# Mutations in a nanobody designed against an M1 aminopeptidase domain

The target was the Peptidase M1 alanyl aminopeptidase C-terminal domain-containing protein from Halothiobacillaceae, possibly just one domain of it.

Target sequence: MLTAFEARWRHDPLVMDKWFALQAQRSDENALARVMALMEHPTFSIKNPNRVRALIGSFARINPLRFHDSSGSGYQWLADRIIELDAMNPQIAARMASVFNTWKRFDGNRAALMRGALKKIHDRPDCSADLAEITGKALGH

Starting nanobody, numbered sequentially along the chain: QVQLQESGGGLVQAGGSLRLSCAASGNISDLLFMGWYRQAPGKEREFVAAIFSDGYLLYADSVKGRFTISRDNAKNTVYLQMNSLKPEDTAVYYCASSSRQYWGQGTQVTVSS

The two are predicted to dock like this:
């Protein structure tokens, strides 16, 4: 559902970037589902680096309660987005993947799930050089 | 679809040993790791150990040195060898996969003092 705010500002990229980031930071139990739905929003494009950082980046970095859900759903979702980004912009994909760099600092459950996400990204035969370097370092290669 | 079946639980005295098994079947080609979790009454499910497709191993601090996770790829089975068992290890033990969060039905381990 578009709000009156969104209808007024939909053509202003700086305001819309902030709007997406605010939606990504809401930490209720529906947060991941909302972020997934917002990727279908008419003003979102995975080809737009600022919009990717605003929606996907903010969820991964500024919504720790939901990104680090113990189910690992946030990690798997982000890994899939990183794989998609790698086909278009390897540098952005690598930057997003750096969220996983600190996986060893988490409890065993989250550490295992984050390491699994890193391997899913890294072990692909078509993984870009930039992404392979970042994920390889995180894995200790 | 992945199906996981745990076995090997039971009643054992403190200091004893048990070996749990988790047989995996179905579409297992994309599993990144298999692991063991446990849940004591009134507590949240907690991580115990994981073995990754590349052989990397992870253990919860509470079980390091006492538990060993291993895998038989020919049987698609993961094992948890539990030694020096303590009453605090009493729980339902669940096998799980990372990529789809599939769970078995659990196997009860009870450690009497």
């Amino acid at each position: 559902m578009l709000t009156a705010f969104e209808a007024r500002w939909r053509h202003d990229p700086l305001v819309m970037d902030k709007w997406f980031a605010l939606q990504a930071q809401r930490s209720d139990e529906n947060a991941l589902a909302r972020v997934m739905a917002l990727m279908e929003h008419p003003t979102f494009s995975i080809k737009n680096p600022n919009r990717v950082r605003a929606l996907i980046g903010s969820f991964a970095r500024i919504n720790p309660l939901r990104f680090h859900d113990s189910s690992g759903s946030g990690y798997q979702w982000l890994a899939d987005r990183i794989i998609e980004l790698d086909a278009m912009n390897p540098q952005i994909a690598a930057r997003m993947a750096s969220v996983f760099n600190t996986w060893k600092r988490f409890d065993g459950n989250r550490a295992a799930l984050m390491r699994g996400a890193l391997k899913k990204i890294h072990d692909r035969p078509d993984c870009s050089a930039d992404l392979a370097e970042i994920t390889g370092k995180a894995l200790g290669h | 679809q992945v199906q996981l079946q745990e076995s090997g639980g039971g009643l054992v005295q403190a200091g004893g040993s048990l070996r749990l098994s988790c047989a995996a079947s179905g579409n297992i080609s994309d599993l990144l790791f298999m692991g063991w979790y446990r849940q004591a009454p009134g507590k949240e499910r907690e991580f115990v150990a994981a073995i990754f497709s590349d052989g990397y191993l992870l253990y919860a601090d509470s079980v390091k040195g006492r538990f060993t996770i291993s895998r038989d790829n020919a049987k698609n089975t993961v094992y948890l060898q539990m030694n020096s068992l303590k009453p605090e290890d009493t729980a339902v033990y669940y096998c799980a996969s990372s990529s789809r969060q599939y769970w078995g039905q659990g196997t009860q381990v009870t450690v009497s003092s």

All structures and binding outcomes described here were computed, and none was measured.

## L58W

L58W, in the nanobody's CDR2 loop, was predicted to be strongly deleterious relative to the starting design. L58 had rested against the target's W103, A111 and A112, whereas the tryptophan variant could not be placed on the target with confidence. Alanines have very small side chains, so a partner residue can lie close to the helix that carries them. A rigid indole ring was probably too bulky for that close approach. The starting design was kept.

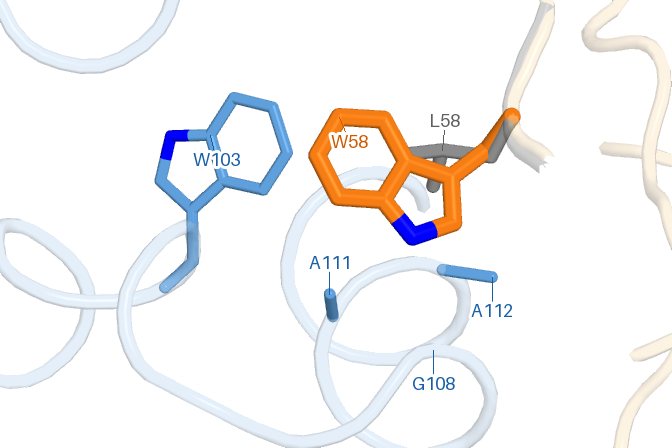
L58W laid onto the earlier design's pose, with the old side chain in gray, the new one in orange and target residues W103, G108, A111 and A112 in blue. These views use one predicted model apiece and draw its polar contacts as dashes; the text counts only contacts that most of the models share.

## M34V

M34V, in CDR1, was expected to enhance affinity. Neither the methionine nor the valine made steady contact with the target. Elsewhere, the nanobody's L32 lost touch with target G116, and framework residue Y37 gave up its hydrogen bond and packing with target N109.

These losses do not explain a gain. Position 34 usually points into a nanobody's core, so valine may have subtly repositioned the loop, including the neighboring F33. This variant became the best design so far.

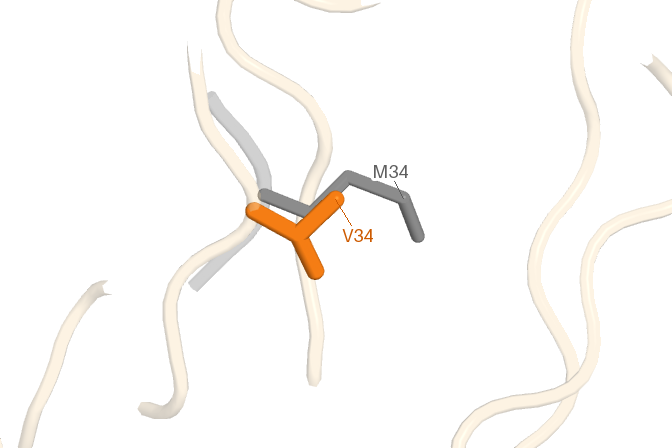
M34V, with no target residue close enough to be drawn.

## S53K/R100K

With S53K in CDR2 and R100K in CDR3, the nanobody was less likely to bind, by the model. S53 had only grazed the target's K119, and K53 found no steady partner. R100 had hydrogen-bonded to target N109 and leaned on L113; K100 kept the hydrogen bond but lost the contact with L113.

A lysine at 53 brought positive charge near the target's own K119, which may have been repulsive. The lost packing at 100 could also have contributed, and the two effects could not be separated. Neither mutation was carried forward.

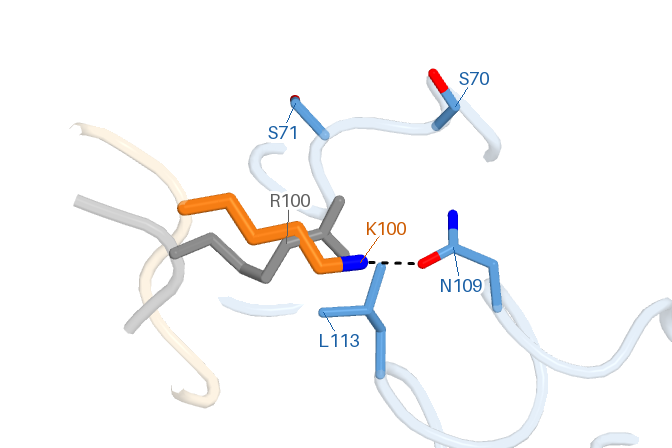
R100K, with target residues S70, S71, N109 and L113.

## F33E/Y56R

Combining F33E in CDR1 with Y56R in CDR2 was computed to be highly unfavorable. The nanobody's F33 had covered target A112, L113 and G116, and its Y56 had lain against W103 and R115. With both rings replaced, the model found no reliable binding arrangement.

Each mutation had a plausible cost. Glutamate put a charge over a nonpolar stretch of helix, where shedding water would bring little in return, and arginine put a positive charge next to the target's R115. Either or both could have been responsible, and the pair was discarded.

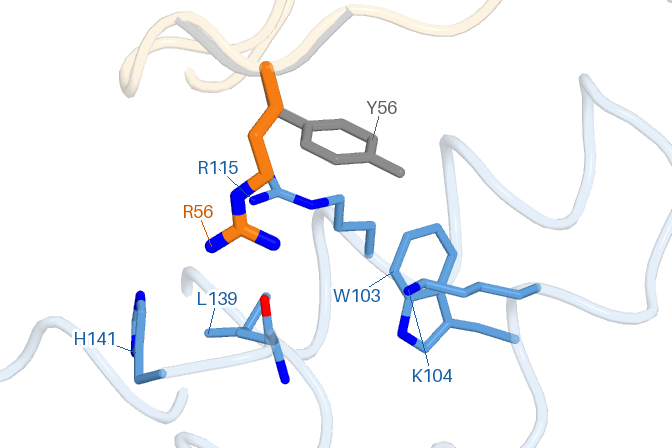
Y56R laid onto the earlier design's pose, with target residues including W103, K104 and R115.

## F52D

F52D, in CDR2, was expected to reduce affinity sharply. The phenylalanine had packed against target A112 and R115. The aspartate formed a salt bridge with R115 but no longer covered A112. The nanobody's Y37 also regained its hydrogen bond to target N109, while its D54 stopped packing against K119.

A new salt bridge can look attractive, but it has to be weighed against what it replaces. The ring had probably shielded the alanine and the arginine's hydrocarbon stem from water, which a short, charged side chain could not do. F52 stayed.

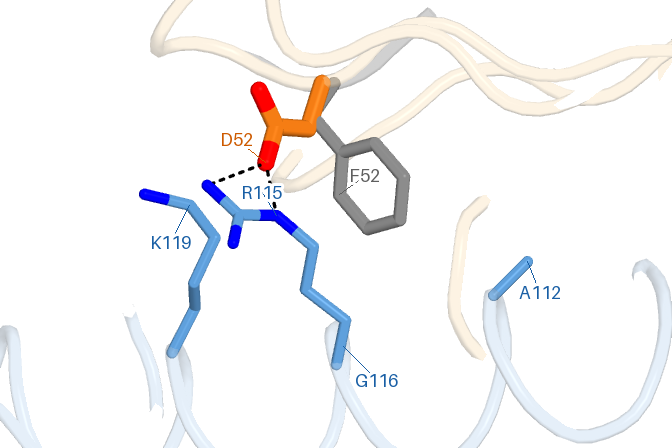
F52D, with target residues A112, R115, G116 and K119.

## D54P

The model rated D54P, also in CDR2, as much less likely to bind. D54 had formed salt bridges with the target's R115 and K119 and had packed against the lysine. P54 had no steady contact, and the nanobody adopted a different pose.

R115 and K119 lie about one turn apart on the same face of a helix, so a single carboxylate can reach both. Losing it probably removed an anchor, and proline's constrained backbone may also have distorted the loop. The mutation was dropped.

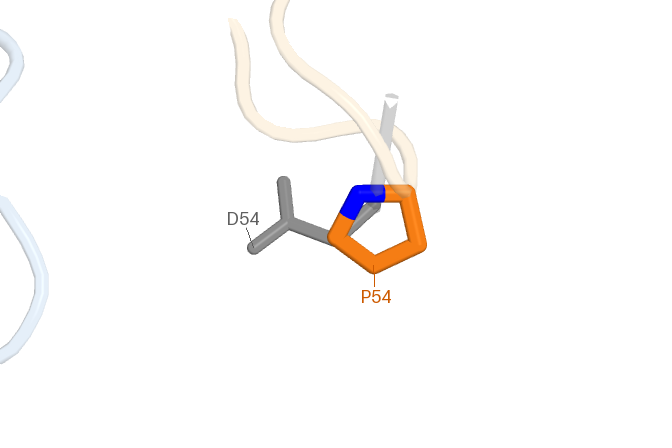
D54P with the old binder laid onto the new pose, where no target residue is close enough to be drawn.

## Y56W

Y56W was predicted to be highly deleterious. The nanobody's Y56 had been seated against target W103 and R115, but with tryptophan there the model could not settle on a trustworthy complex. Both side chains are aromatic, so having a ring was apparently not enough. The larger indole may not have fitted beside those bulky target residues. Tyrosine was retained.

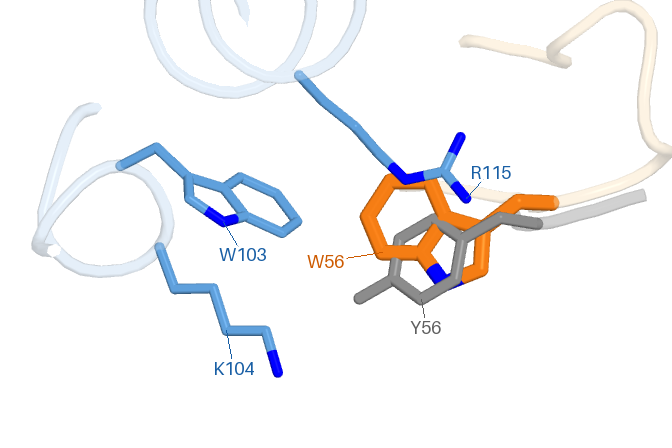
Y56W, with target residues W103, K104 and R115.

## S53N/S99F

S53N in CDR2 together with S99F in CDR3 was computed to be favorable. Where S53 had only brushed target K119, N53 made a hydrogen bond to it. S99 had lacked a steady partner, whereas F99 reached target Q76, G116 and A117. The nanobody's F52 also gained contact with K119, and its R100 lost contact with L113.

An asparagine's side-chain oxygen can accept a hydrogen bond from lysine, and a phenylalanine can cover surface that serine cannot reach. Both were plausible benefits, but this variant could not apportion the credit. The two mutations joined M34V in the best design so far.

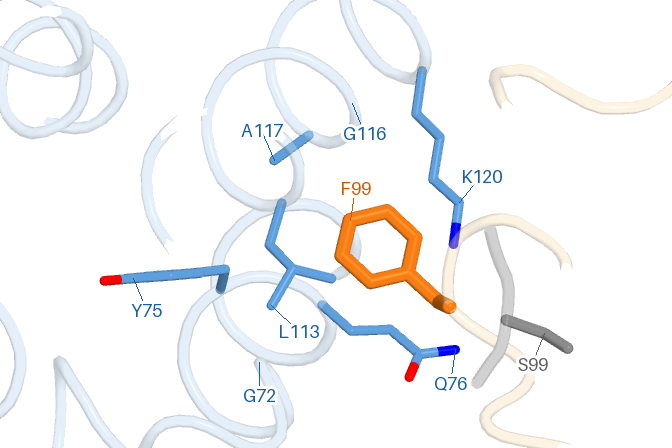
S99F, with target residues including Q76, G116 and A117.

## R100G

R100G, in CDR3, was predicted to be neutral. In the design now carrying N53 and F99, R100 had no steady contact with the target, and glycine had none either. That such a large side chain could be removed with little effect suggested that it was contributing little here, despite its earlier contacts. With no clear gain, R100 was left in place.

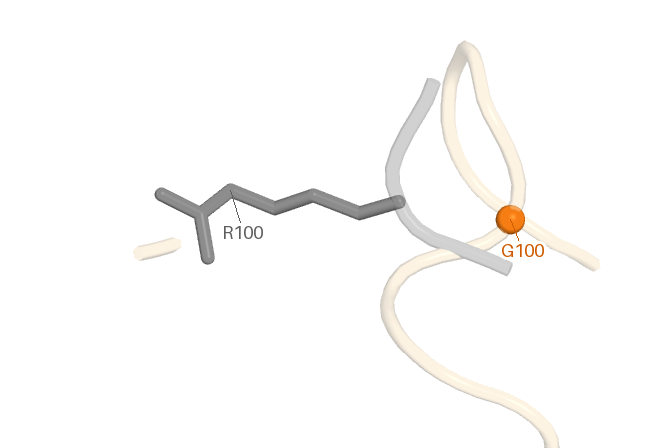
R100G, with no target residue close enough to be drawn.

## Y56T

A large drop in affinity was expected for Y56T. The tyrosine had touched both W103 and R115 on the target. Threonine still lay against R115 and added a hydrogen bond to it, but did not reach W103, which the nanobody's L58 now contacted.

These new contacts apparently could not replace the ring. Taken with Y56W, the result suggested that position 56 needed a particular size and shape, with tryptophan too large and threonine too small to span the site. The best design so far was unchanged.

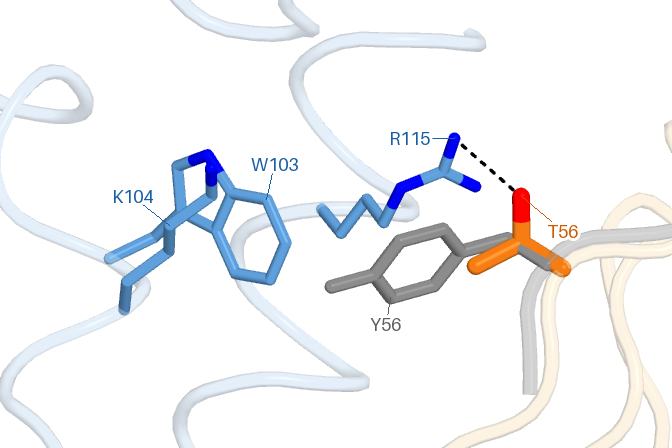
Y56T, with target residues W103, K104 and R115.

## L58I

L58I made the nanobody more likely to bind, by the model. In the best design so far, L58 had contacted target A111 and A112. Isoleucine kept those contacts and extended them to G108.

Leucine and isoleucine have the same atoms, but isoleucine branches closer to the backbone. That shape probably sat better on the shallow surface formed by the glycine and alanines, without the bulk that tryptophan had brought. I58 was carried forward with V34, N53 and F99.

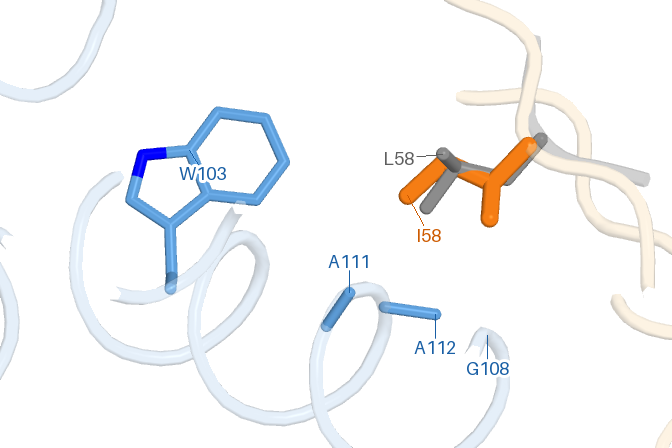
L58I, with target residues W103, G108, A111 and A112.

## F99S

Restoring serine in CDR3 through F99S was computed to be neither favorable nor unfavorable. In the I58 design, F99 had touched only target Q76, and S99 made no steady contact.

The ring therefore seemed dispensable in this background. This hinted that N53 had mattered more in the S53N/S99F pair, although the intervening change at 58 left that uncertain. The best design so far kept F99.

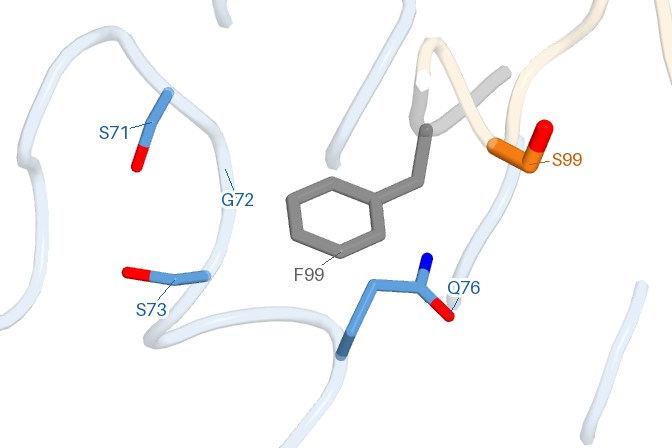
F99S, with target residues S71, G72, S73 and Q76.

## F52Y/I58V

The CDR2 pair F52Y/I58V was predicted to be strongly deleterious. F52 had nestled against target A112, R115 and K119, and I58 against G108, A111 and A112. The variant yielded no dependable placement on the target.

Both mutations were chemically modest, adding a hydroxyl at 52 and removing one carbon at 58. The hydroxyl may have lacked room or a hydrogen-bond partner, or valine may have left a gap. Neither was tested alone, so the cause remained open, and neither was adopted.

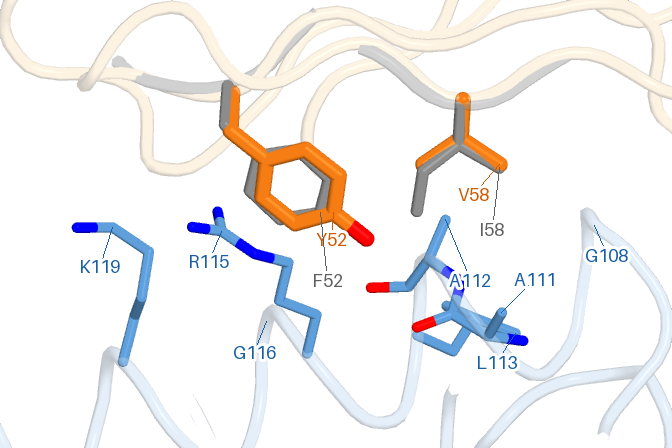
F52Y/I58V laid onto the earlier design's pose, with target residues including G108, A111, A112, R115 and K119.

## F52D/I58L

F52D combined with I58L was expected to reduce affinity greatly. D52 formed a salt bridge with target R115 and touched K119, but lost the phenylalanine's contact with A112. L58 kept A111 and A112 while losing G108. Once again, the nanobody's Y37 hydrogen-bonded to target N109, and its D54 ceased to pack against K119.

F52D alone had already carried a large predicted penalty, so it was probably the main cause, with the return to leucine giving up an earlier gain as well. F52 and I58 were both kept.

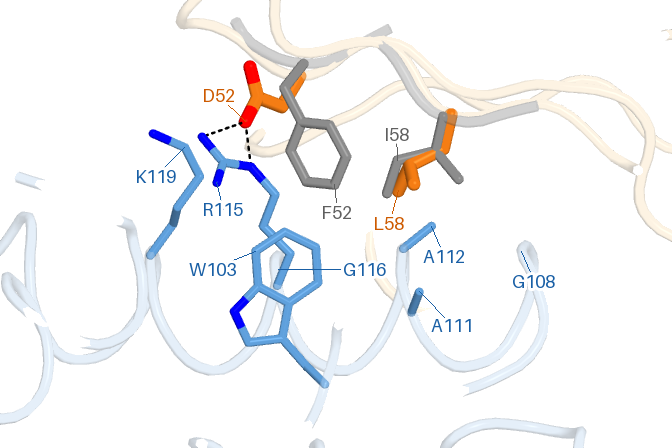
F52D/I58L, with target residues including G108, A111, A112, R115 and K119.

## D54W

D54W left the nanobody far less likely to bind, by the model. The aspartate had paired with the positive charges of target R115 and K119, and without it no convincing complex emerged. Tryptophan can interact with cations through its ring, but it cannot balance their charge and needs much more room. As with proline, the missing carboxylate was a likely cause. D54 remained.

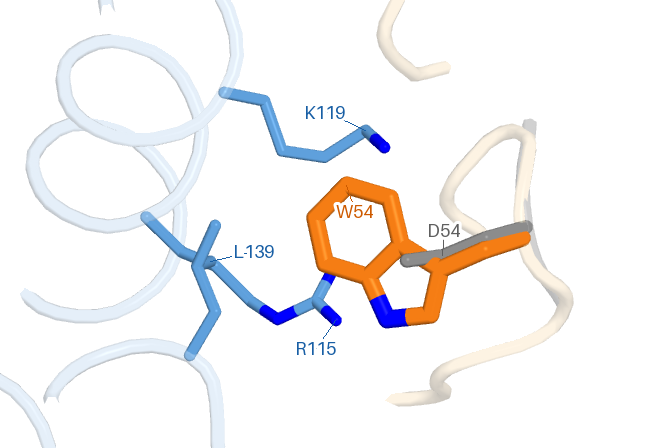
D54W laid onto the earlier design's pose, with target residues R115, K119 and L139.

## F52Q/D54Y

F52Q/D54Y was computed to be very unfavorable. The nanobody's F52 had supplied packing against target A112, R115 and K119, and its D54 had supplied salt bridges to the latter two. The model could not position the variant with any certainty.

Glutamine lacks the ring's broad nonpolar face, and tyrosine lacks the aspartate's charge. Earlier variants had shown each position to be sensitive, so both mutations may have contributed. The pair was set aside.

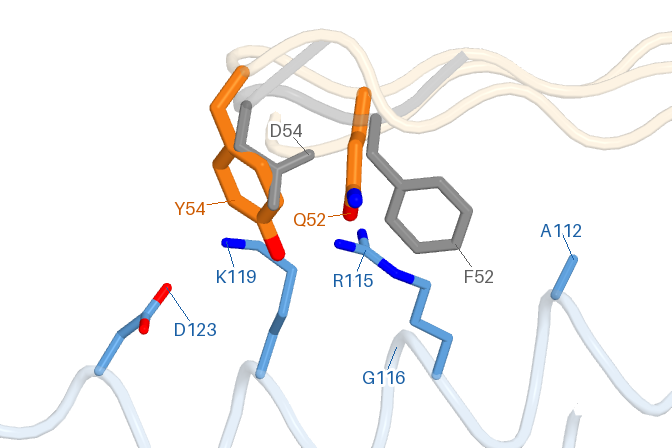
F52Q/D54Y laid onto the earlier design's pose, with target residues including A112, R115 and K119.

## D54L

A large deleterious effect was predicted for D54L. In place of the arrangement in which D54 bridged target R115 and K119, the model gave no credible binding geometry. Leucine branches much as aspartate does and is fairly close in size, but it carries no charge. Together with the proline and tryptophan results, this pointed to the carboxylate as the feature that mattered. The mutation was not kept.

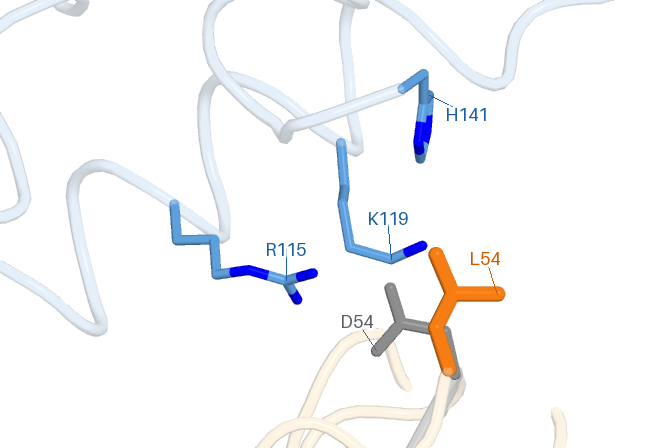
D54L laid onto the earlier design's pose, with target residues R115, K119 and H141.

## The final design and what the predictions favor

The best design overall carried M34V/S53N/L58I/S99F. It was predicted to be far more likely to bind than the starting nanobody, and its interface was modelled with confidence.

Final sequence: QVQLQESGGGLVQAGGSLRLSCAASGNISDLLFVGWYRQAPGKEREFVAAIFNDGYLIYADSVKGRFTISRDNAKNTVYLQMNSLKPEDTAVYYCASSFRQYWGQGTQVTVSS

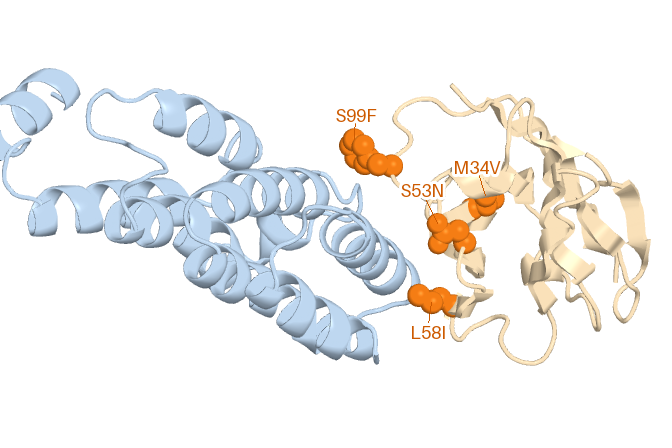
The whole final complex, with the target in pale blue, the nanobody in pale orange and the side chains that differ from the start as orange spheres.

The predictions favor a binder that covers the target's helical surface from G108 to K120, along with nearby W103, with CDR2 carrying much of the interface. They favor aspartate at nanobody position 54 to pair with target R115 and K119, and phenylalanine at 52 to cover A112 and lie along those same basic side chains. Tyrosine suits 56, against target W103 and R115, and isoleucine suits 58, over G108, A111 and A112. A neutral hydrogen-bond partner for K119, such as asparagine at 53, appears helpful, although it was never introduced alone.

Around this core, the nanobody's F33 covered target A112, L113 and G116, its framework F47 covered G108, N109 and A112, and its L32 lay along K119 and K120. Nonpolar side chains seem appropriate at these positions, though none was tested individually. The predictions also favor valine at 34, apparently through an indirect effect, and were largely indifferent to the single mutations tried at 99 and 100.

The model argues against removing the negative charge at 54, placing tryptophan at 56 or 58, or trading the rings at 52 and 56 for short polar side chains, even when those form a new salt bridge or hydrogen bond. More tentatively, it disfavors positive charge near the target's R115 and K119, and negative charge over the nonpolar patch beneath the nanobody's F33.